# Nanobody substitutions against a Rap1a immunity protein domain

The nanobody covers a largely helical surface, with an adjoining loop, on a Rap1a immunity protein domain-containing protein from Alphaproteobacteria. Nonpolar side chains lie there among histidines, glutamates and arginines. All structures and effects on binding described here are computed, not measured.

Target: MRKWERGAVFAAFIAILNLTADSTPASADWLRGHRVMAQCELDASRADWTFCDGYVTGVAESLKLGGAICPPGEMDPKNLAKITLEYMRAHEEILHQVSFALAGRALKQAYPCEPKQH

Starting nanobody: EVQLVESGGGLVQPGGSLRLSCAASGSISGIFLMAWYRQAPGKGRELVAGIFSDGFTFYADSVKGRFTISRDNAKNTLYLQMNSLRPEDTAVYYCAFYRRRGTRYSTVTYWGQGTLVTVSS

Computed backbone of the complex, before any changes:
Amino acid sequence: MRKWERGAVFAAFIAILNLTADSTPASADWLRGHRVMAQCELDASRADWTFCDGYVTGVAESLKLGGAICPPGEMDPKNLAKITLEYMRAHEEILHQVSFALAGRALKQAYPCEPKQH
Amino acid sequence: EVQLVESGGGLVQPGGSLRLSCAASGSISGIFLMAWYRQAPGKGRELVAGIFSDGFTFYADSVKGRFTISRDNAKNTLYLQMNSLRPEDTAVYYCAFYRRRGTRYSTVTYWGQGTLVTVSS
Repeated sequence: MRKWERGAVFAAFIAILNLTADSTPASADWLRGHRVMAQCELDASRADWTFCDGYVTGVAESLKLGGAICPPGEMDPKNLAKITLEYMRAHEEILHQVSFALAGRALKQAYPCEPKQH
Repeated sequence: EVQLVESGGGLVQPGGSLRLSCAASGSISGIFLMAWYRQAPGKGRELVAGIFSDGFTFYADSVKGRFTISRDNAKNTLYLQMNSLRPEDTAVYYCAFYRRRGTRYSTVTYWGQGTLVTVSS
């Protein structure tokens, strides 16, 4: 048998093992409020709100399209990020929950919709 | 009231290691986040690492894999193990404790006086 044939079998074993290892389900915990708050704190400390602005603006746009928040006009991404970060700081006991839900609660509190008439 | 005192700074060669300590005195009731910041000469203060009261840790990208934050609850002490130090890690390092102020809508941050870390060949 030639060297390259042995190398092909070895590579196939490595590929199979890598595929099996890669199929392990990722923990949903990396989507929890801790992750978003940690990154927002990092962004705030550098005056570089790139992640926090993008994430929270995406949540806000989704909620606005769904009618769950009613901002009075154009939303400022940095202001949205600060609102959400302050909410997370005030609610550390629920940071284990899904980050979308936490950001959503912060934004619903900041931009409530007028109650519908009967 | 919380008072924070950092220690463990010094001069070290590139590739070296240091361990910073932040001793807390006073009541730590209501502290939910403990963090290390640093401020290089002529730059703003930046967050380096943090640990939440439930043990969740996070790091700035520039220090991931090199720095480890930890705490000793019995001694009310926060630590920063700094390995593989680089000249760009040169800064005054501060610890910060975040406390909830009476209500869930405000926070107070306590700061130490800082400890100087110099990484120089």

Numbering is sequential along each chain and follows no antibody scheme. At the start, the binder's CDR2 covers target His34, Arg35, Met37, Ala38, Leu42 and Leu95. Framework Leu47 meets target Glu41, Leu42 and Ser45, while CDR1 and CDR3 reach the region of target Arg89 and Glu92. Each variant is made from the incumbent, the best design so far, and compared with it.

## I31F, F56Y and V108I

Together, I31F, F56Y and V108I rank lower than the starting design. Binder Phe56 originally rests against target His34 and Arg35, whereas Ile31 and Val108 make no lasting contact. The added hydroxyl at 56 is therefore a suspect, but the variant has no reliable modelled placement and the substitutions cannot be separated.

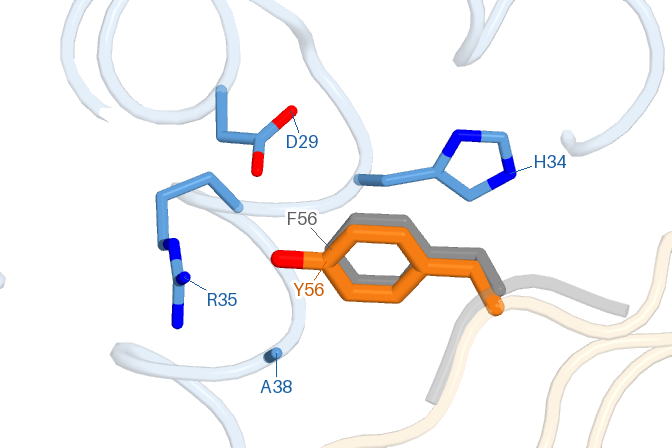
F56Y is shown near target Asp29, His34, Arg35 and Ala38, with the old side chain gray, the new one orange and target residues blue. Each close-up shows one of several predicted models, with close polar atoms joined by dashes; some don't hold up in repeat predictions, and the text doesn't count them.

## D54G

Predicted affinity decreases sharply with D54G. Asp54 in CDR2 hydrogen-bonds to target His34, and glycine has no side chain to do so. Losing that bond, or loosening the loop, may explain why no convincing binding mode emerges.

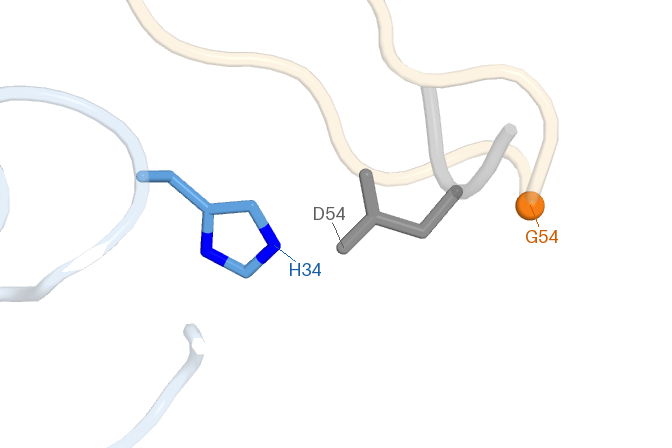
D54G is shown beside target His34.

## F56V and Y98P

The variant carrying F56V and Y98P ranks lower, and its position on the target is uncertain. Valine removes the ring that lies against target His34 and Arg35. Proline replaces a CDR3 tyrosine that grazes target Glu41 and Arg89, and it also constrains the backbone. Either could be responsible.

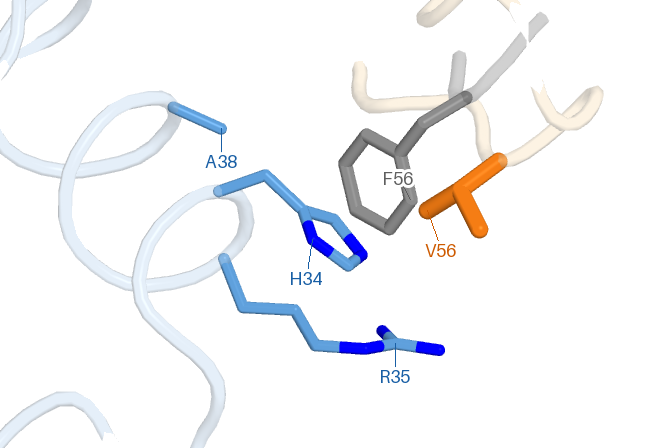
F56V is shown with target His34, Arg35 and Ala38.

## Y98F

Y98F alone ranks far lower. Binder Tyr98 only brushes target Glu41 and Arg89, yet without its hydroxyl the complex cannot be modelled with confidence. A polar tip plausibly suits these charged neighbors better than a bare ring.

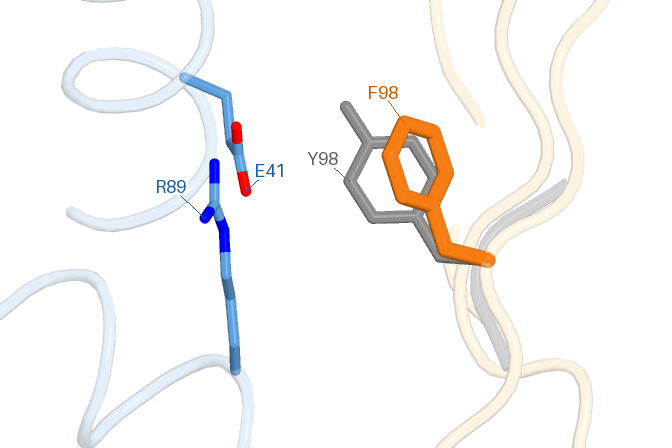
Y98F, laid onto the earlier design's pose, appears with target Glu41 and Arg89.

## R104V

R104V leaves predicted affinity essentially unchanged. The CDR3 arginine skims target Ala90 and His91, and valine makes no persistent contact, suggesting that this peripheral side chain contributes little. The substitution is not kept.

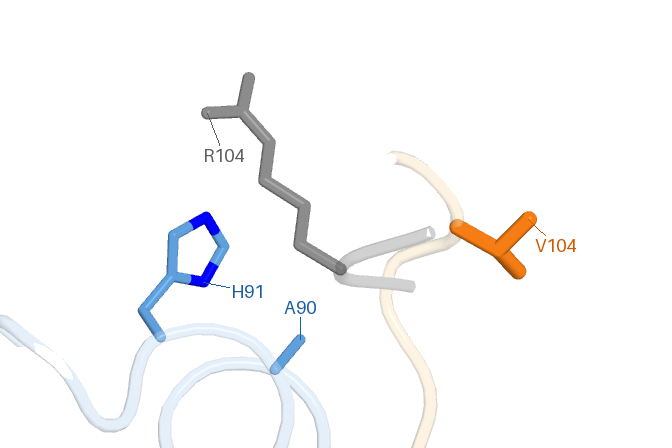
R104V is shown near target Ala90 and His91.

## S106T, T107S and T109V

With S106T, T107S and T109V in CDR3, the rank stays about level. Binder residue 107 lightly touches target Arg89 as either threonine or serine, and residues 106 and 109 remain unengaged. Binder Tyr98 settles against target Glu41 without evident benefit, so the starting design remains the incumbent.

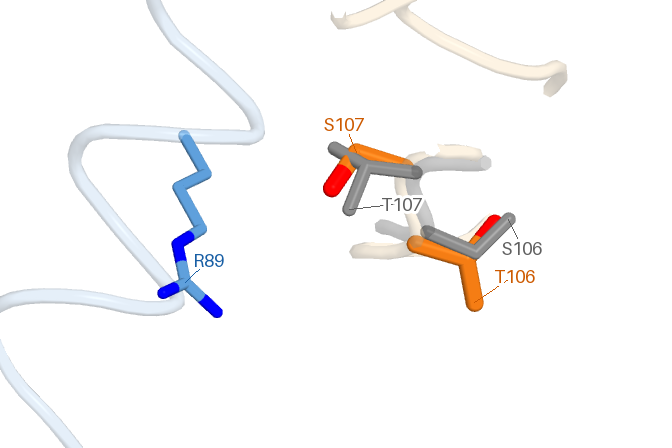
T107S and S106T are shown with target Arg89.

## F32N, Y98R and Y105Q

Predicted affinity increases with F32N, Y98R and Y105Q, and all three are carried forward. Where tyrosine made only glancing contact, binder Arg98 forms salt bridges with target Glu41 and Glu92, although it also lies against the like-charged target Arg89. In CDR1, Asn32 keeps the phenylalanine's contact with target Glu92 but not with Arg89. Binder Gln105 gives up a faint touch on target Ala90 and His91.

Elsewhere, binder Phe52 gains target Ala38, and binder Arg100 trades its salt bridge with target Glu92 for contact with Ala90. Charge pairing by Arg98 is an attractive explanation, but no variant isolates it.

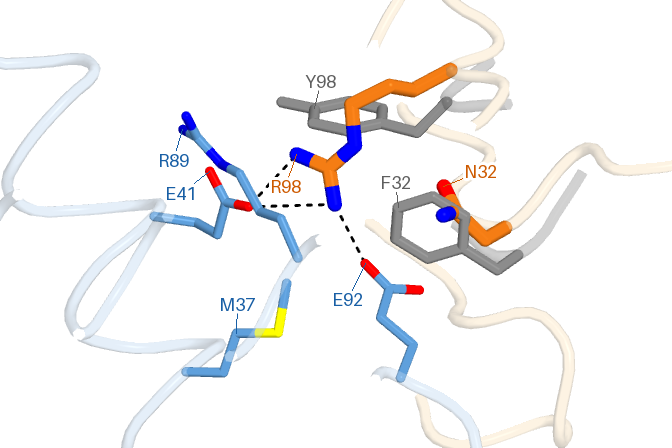
Y98R and F32N are shown among target Met37, Glu41, Arg89 and Glu92.

## F58H

F58H ranks far below the new incumbent. Phe58 in CDR2 covers target Ala38 and Leu42, while the histidine variant finds no dependable placement. A smaller, more polar ring is probably a poor match for this nonpolar patch.

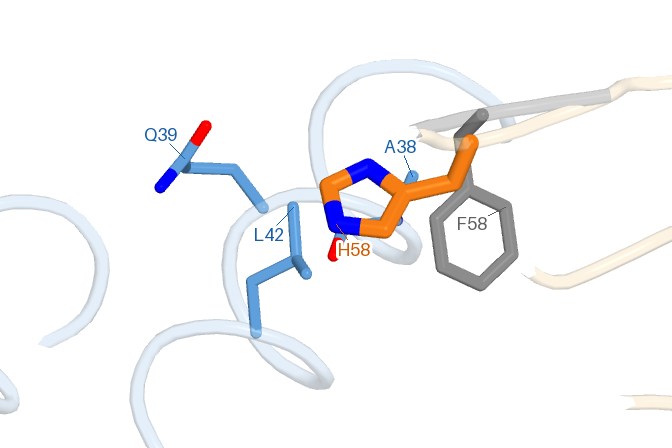
F58H, laid onto the earlier design's pose, appears with target Ala38, Gln39 and Leu42.

## F52D and F58Y

A large decrease in predicted affinity follows F52D and F58Y, with no trustworthy model of the new contacts. Binder Phe52 sits against target His34, Met37 and Ala38, so aspartate would bring charge to a partly nonpolar surface. Tyrosine adds a hydroxyl near target Ala38 and Leu42. Both substitutions may contribute.

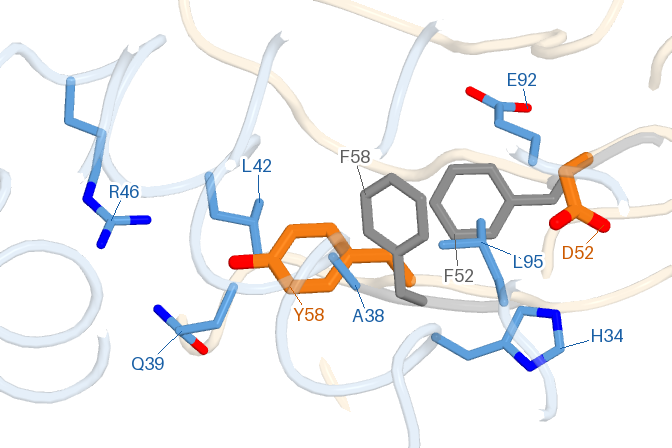
F52D and F58Y, laid onto the earlier design's pose, appear with target residues including His34, Ala38, Leu42 and Leu95.

## G30S and L33M

The CDR1 pair G30S and L33M ranks higher, and this variant becomes the incumbent. Binder Leu33 scarcely reaches target Glu41 and Glu92, whereas the longer, flexible methionine rests against Glu41. Binder residue 30 has no steady contact before or after, and Arg100 regains its salt bridge to target Glu92. The contacts point toward Met33, though Ser30 could help through loop shape.

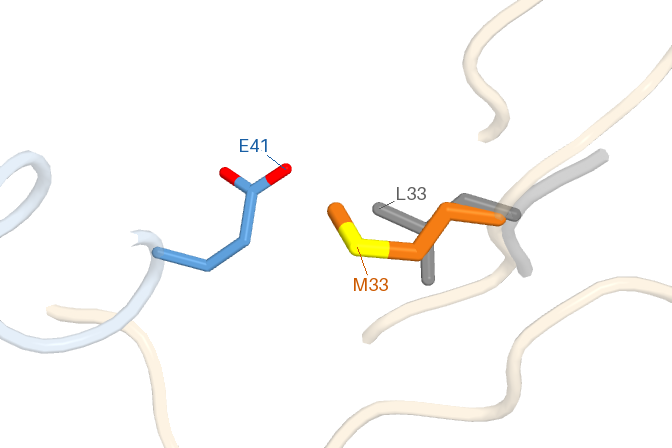
L33M is shown beside target Glu41.

## N32F and M33L

Restoring two starting residues through N32F and M33L ranks far lower. In the incumbent, binder Asn32 hydrogen-bonds to the backbone of target Arg89. Phenylalanine cannot make that bond, although it still contacts target Glu92. Leucine loses the methionine's hold on target Glu41.

Binder Arg98 also parts from target Arg89, Arg100 loses its salt bridge, and Phe52 exchanges target Ala38 for Leu95. The result supports Asn32 and Met33 as a pair without separating their roles.

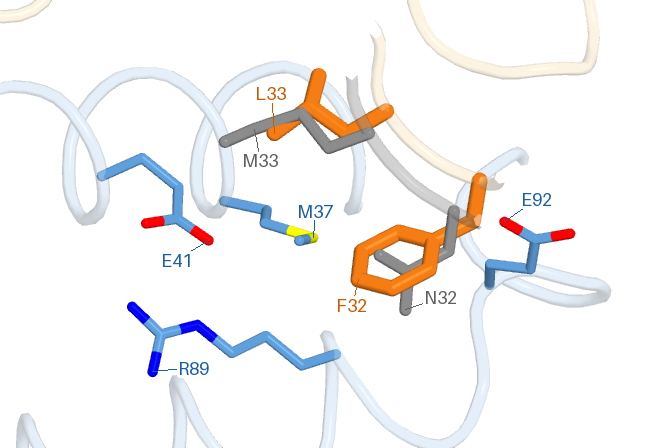
N32F and M33L are shown with target Met37, Glu41, Arg89 and Glu92.

## I31R

Predicted affinity increases greatly with I31R, which joins the incumbent. Neither isoleucine nor arginine at this CDR1 position steadily touches the target, so direct contact does not explain the gain.

Nearby, binder Met33 gains a backbone hydrogen bond to target Glu92, and Phe52 adds target Glu92 and Leu95. Meanwhile, binder Phe56 leaves target Arg35, and the salt bridge from Arg100 to target Glu92 is lost. The arginine may act indirectly, by adjusting the loop or through longer-range attraction to the target's glutamates.

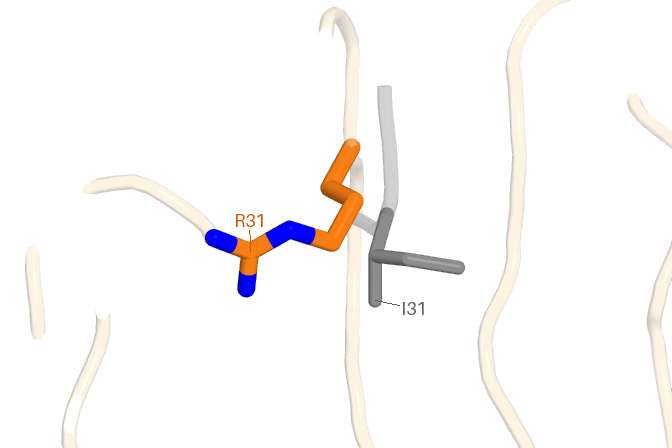
I31R is shown with no target residue close enough to be drawn.

## F58I and R98S

Combining F58I and R98S gives a much lower rank and an unresolved binding mode. Isoleucine replaces the broad ring that now spans target Ala38, Glu41 and Leu42. Serine is short and uncharged, so it cannot reproduce the arginine's salt bridge to target Glu41. Either loss could account for the drop.

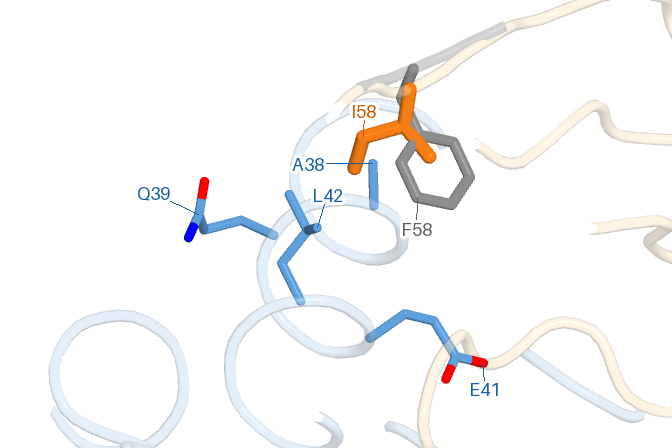
F58I, laid onto the earlier design's pose, appears with target Ala38, Gln39, Glu41 and Leu42.

## R98H, R100S and T107R

Predicted affinity decreases steeply with R98H, R100S and T107R in CDR3. Binder His98 loses the arginine's contacts with target Glu41 and Arg89. Binder residue 100 switches its hydrogen bond from the backbone of target Ala90 to Glu92, and residue 107 leaves target Arg89 for a salt bridge with Glu92.

The nanobody shifts, Asn32 disengages, and Phe52 loses target Glu92. The new salt bridge apparently cannot compensate for the disrupted arrangement.

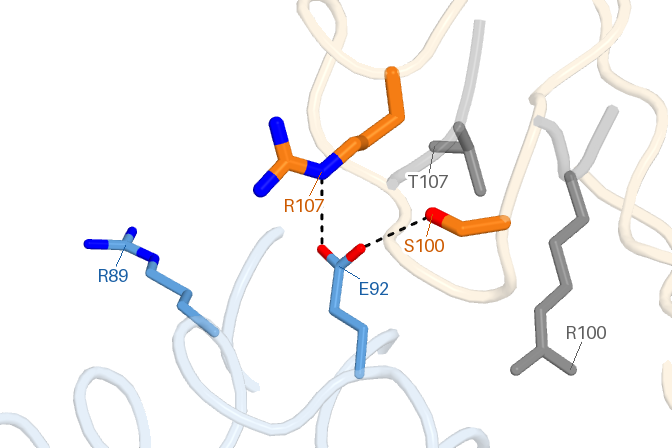
T107R and R100S appear with target Arg89 and Glu92, with the old binder laid onto the new pose.

## D54N and F58Y

D54N with F58Y ranks lower than the incumbent. Binder Asn54 preserves both the hydrogen bond and the packing with target His34, so that contact seems not to require a charge. Binder Tyr58 retains target Ala38 and Leu42 but loses Glu41. In CDR1, Met33 moves from target Glu41 to Met37, and Asn32 lets go of target Arg89 and Glu92.

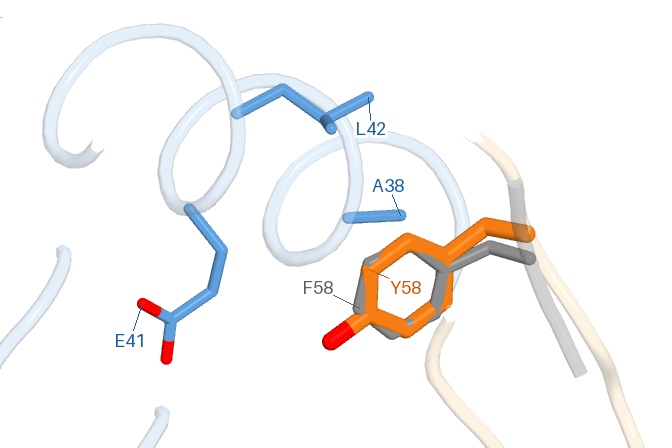
F58Y from this pair is shown with target Ala38, Glu41 and Leu42.

## F58Y

On its own, F58Y ranks far lower. Again the tyrosine keeps target Ala38 and Leu42 without Glu41, binder Met33 also loses target Glu41, and Asn32 loses target Arg89 and Glu92. One hydroxyl in CDR2 thus appears sufficient to unsettle CDR1. This makes F58Y the likely cause of the previous decrease, which D54N may even have softened.

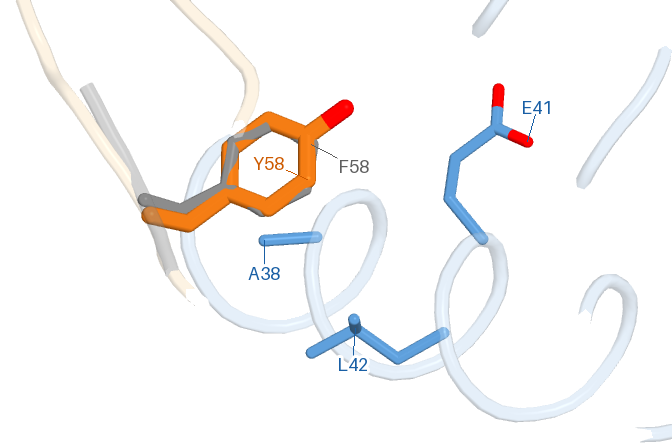
F58Y alone is shown with target Ala38, Glu41 and Leu42.

## The design with G30S, I31R, F32N, L33M, Y98R and Y105Q

The best design overall carries these six substitutions. It ranks far higher than the start, and its interface is predicted with confidence.

Final nanobody: EVQLVESGGGLVQPGGSLRLSCAASGSISSRNMMAWYRQAPGKGRELVAGIFSDGFTFYADSVKGRFTISRDNAKNTLYLQMNSLRPEDTAVYYCAFRRRRGTRQSTVTYWGQGTLVTVSS

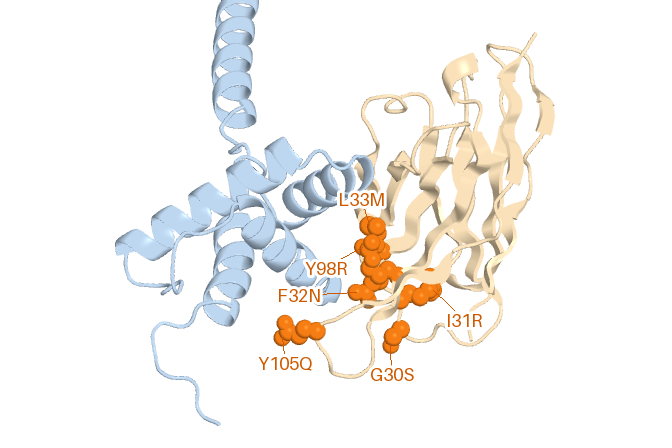
The whole final complex shows the target in pale blue and the binder in pale orange, with side chains that differ from the start as orange spheres.

## What the predictions favor

The predictions favor an aromatic CDR2 face over the target helix from His34 to Leu42, formed by binder Phe52, Phe56 and Phe58 and flanked by framework Leu47. The evidence is strongest for Phe58, since the other rings change only in combinations and Leu47 is never varied. Binder position 54 appears to need a hydrogen-bonding partner for target His34.

Around target Glu41, Arg89 and Glu92, the favored binder combination is a small amide at 32, a flexible methionine at 33 and a long, positive side chain at 98, with Ser53 also hydrogen-bonding to target Glu92. Arginine at binder position 31 is strongly favored despite lacking direct contact. The salt bridge from binder Arg100 seems dispensable, and positions 104, 106, 107 and 109 tolerate the uncharged replacements tried in the starting design.

The models argue against histidine or tyrosine at binder position 58, glycine at 54 and phenylalanine at 98. On the weaker evidence of combined substitutions, they also disfavor aspartate at 52 and moving CDR3's positive charge from 98 and 100 to 107.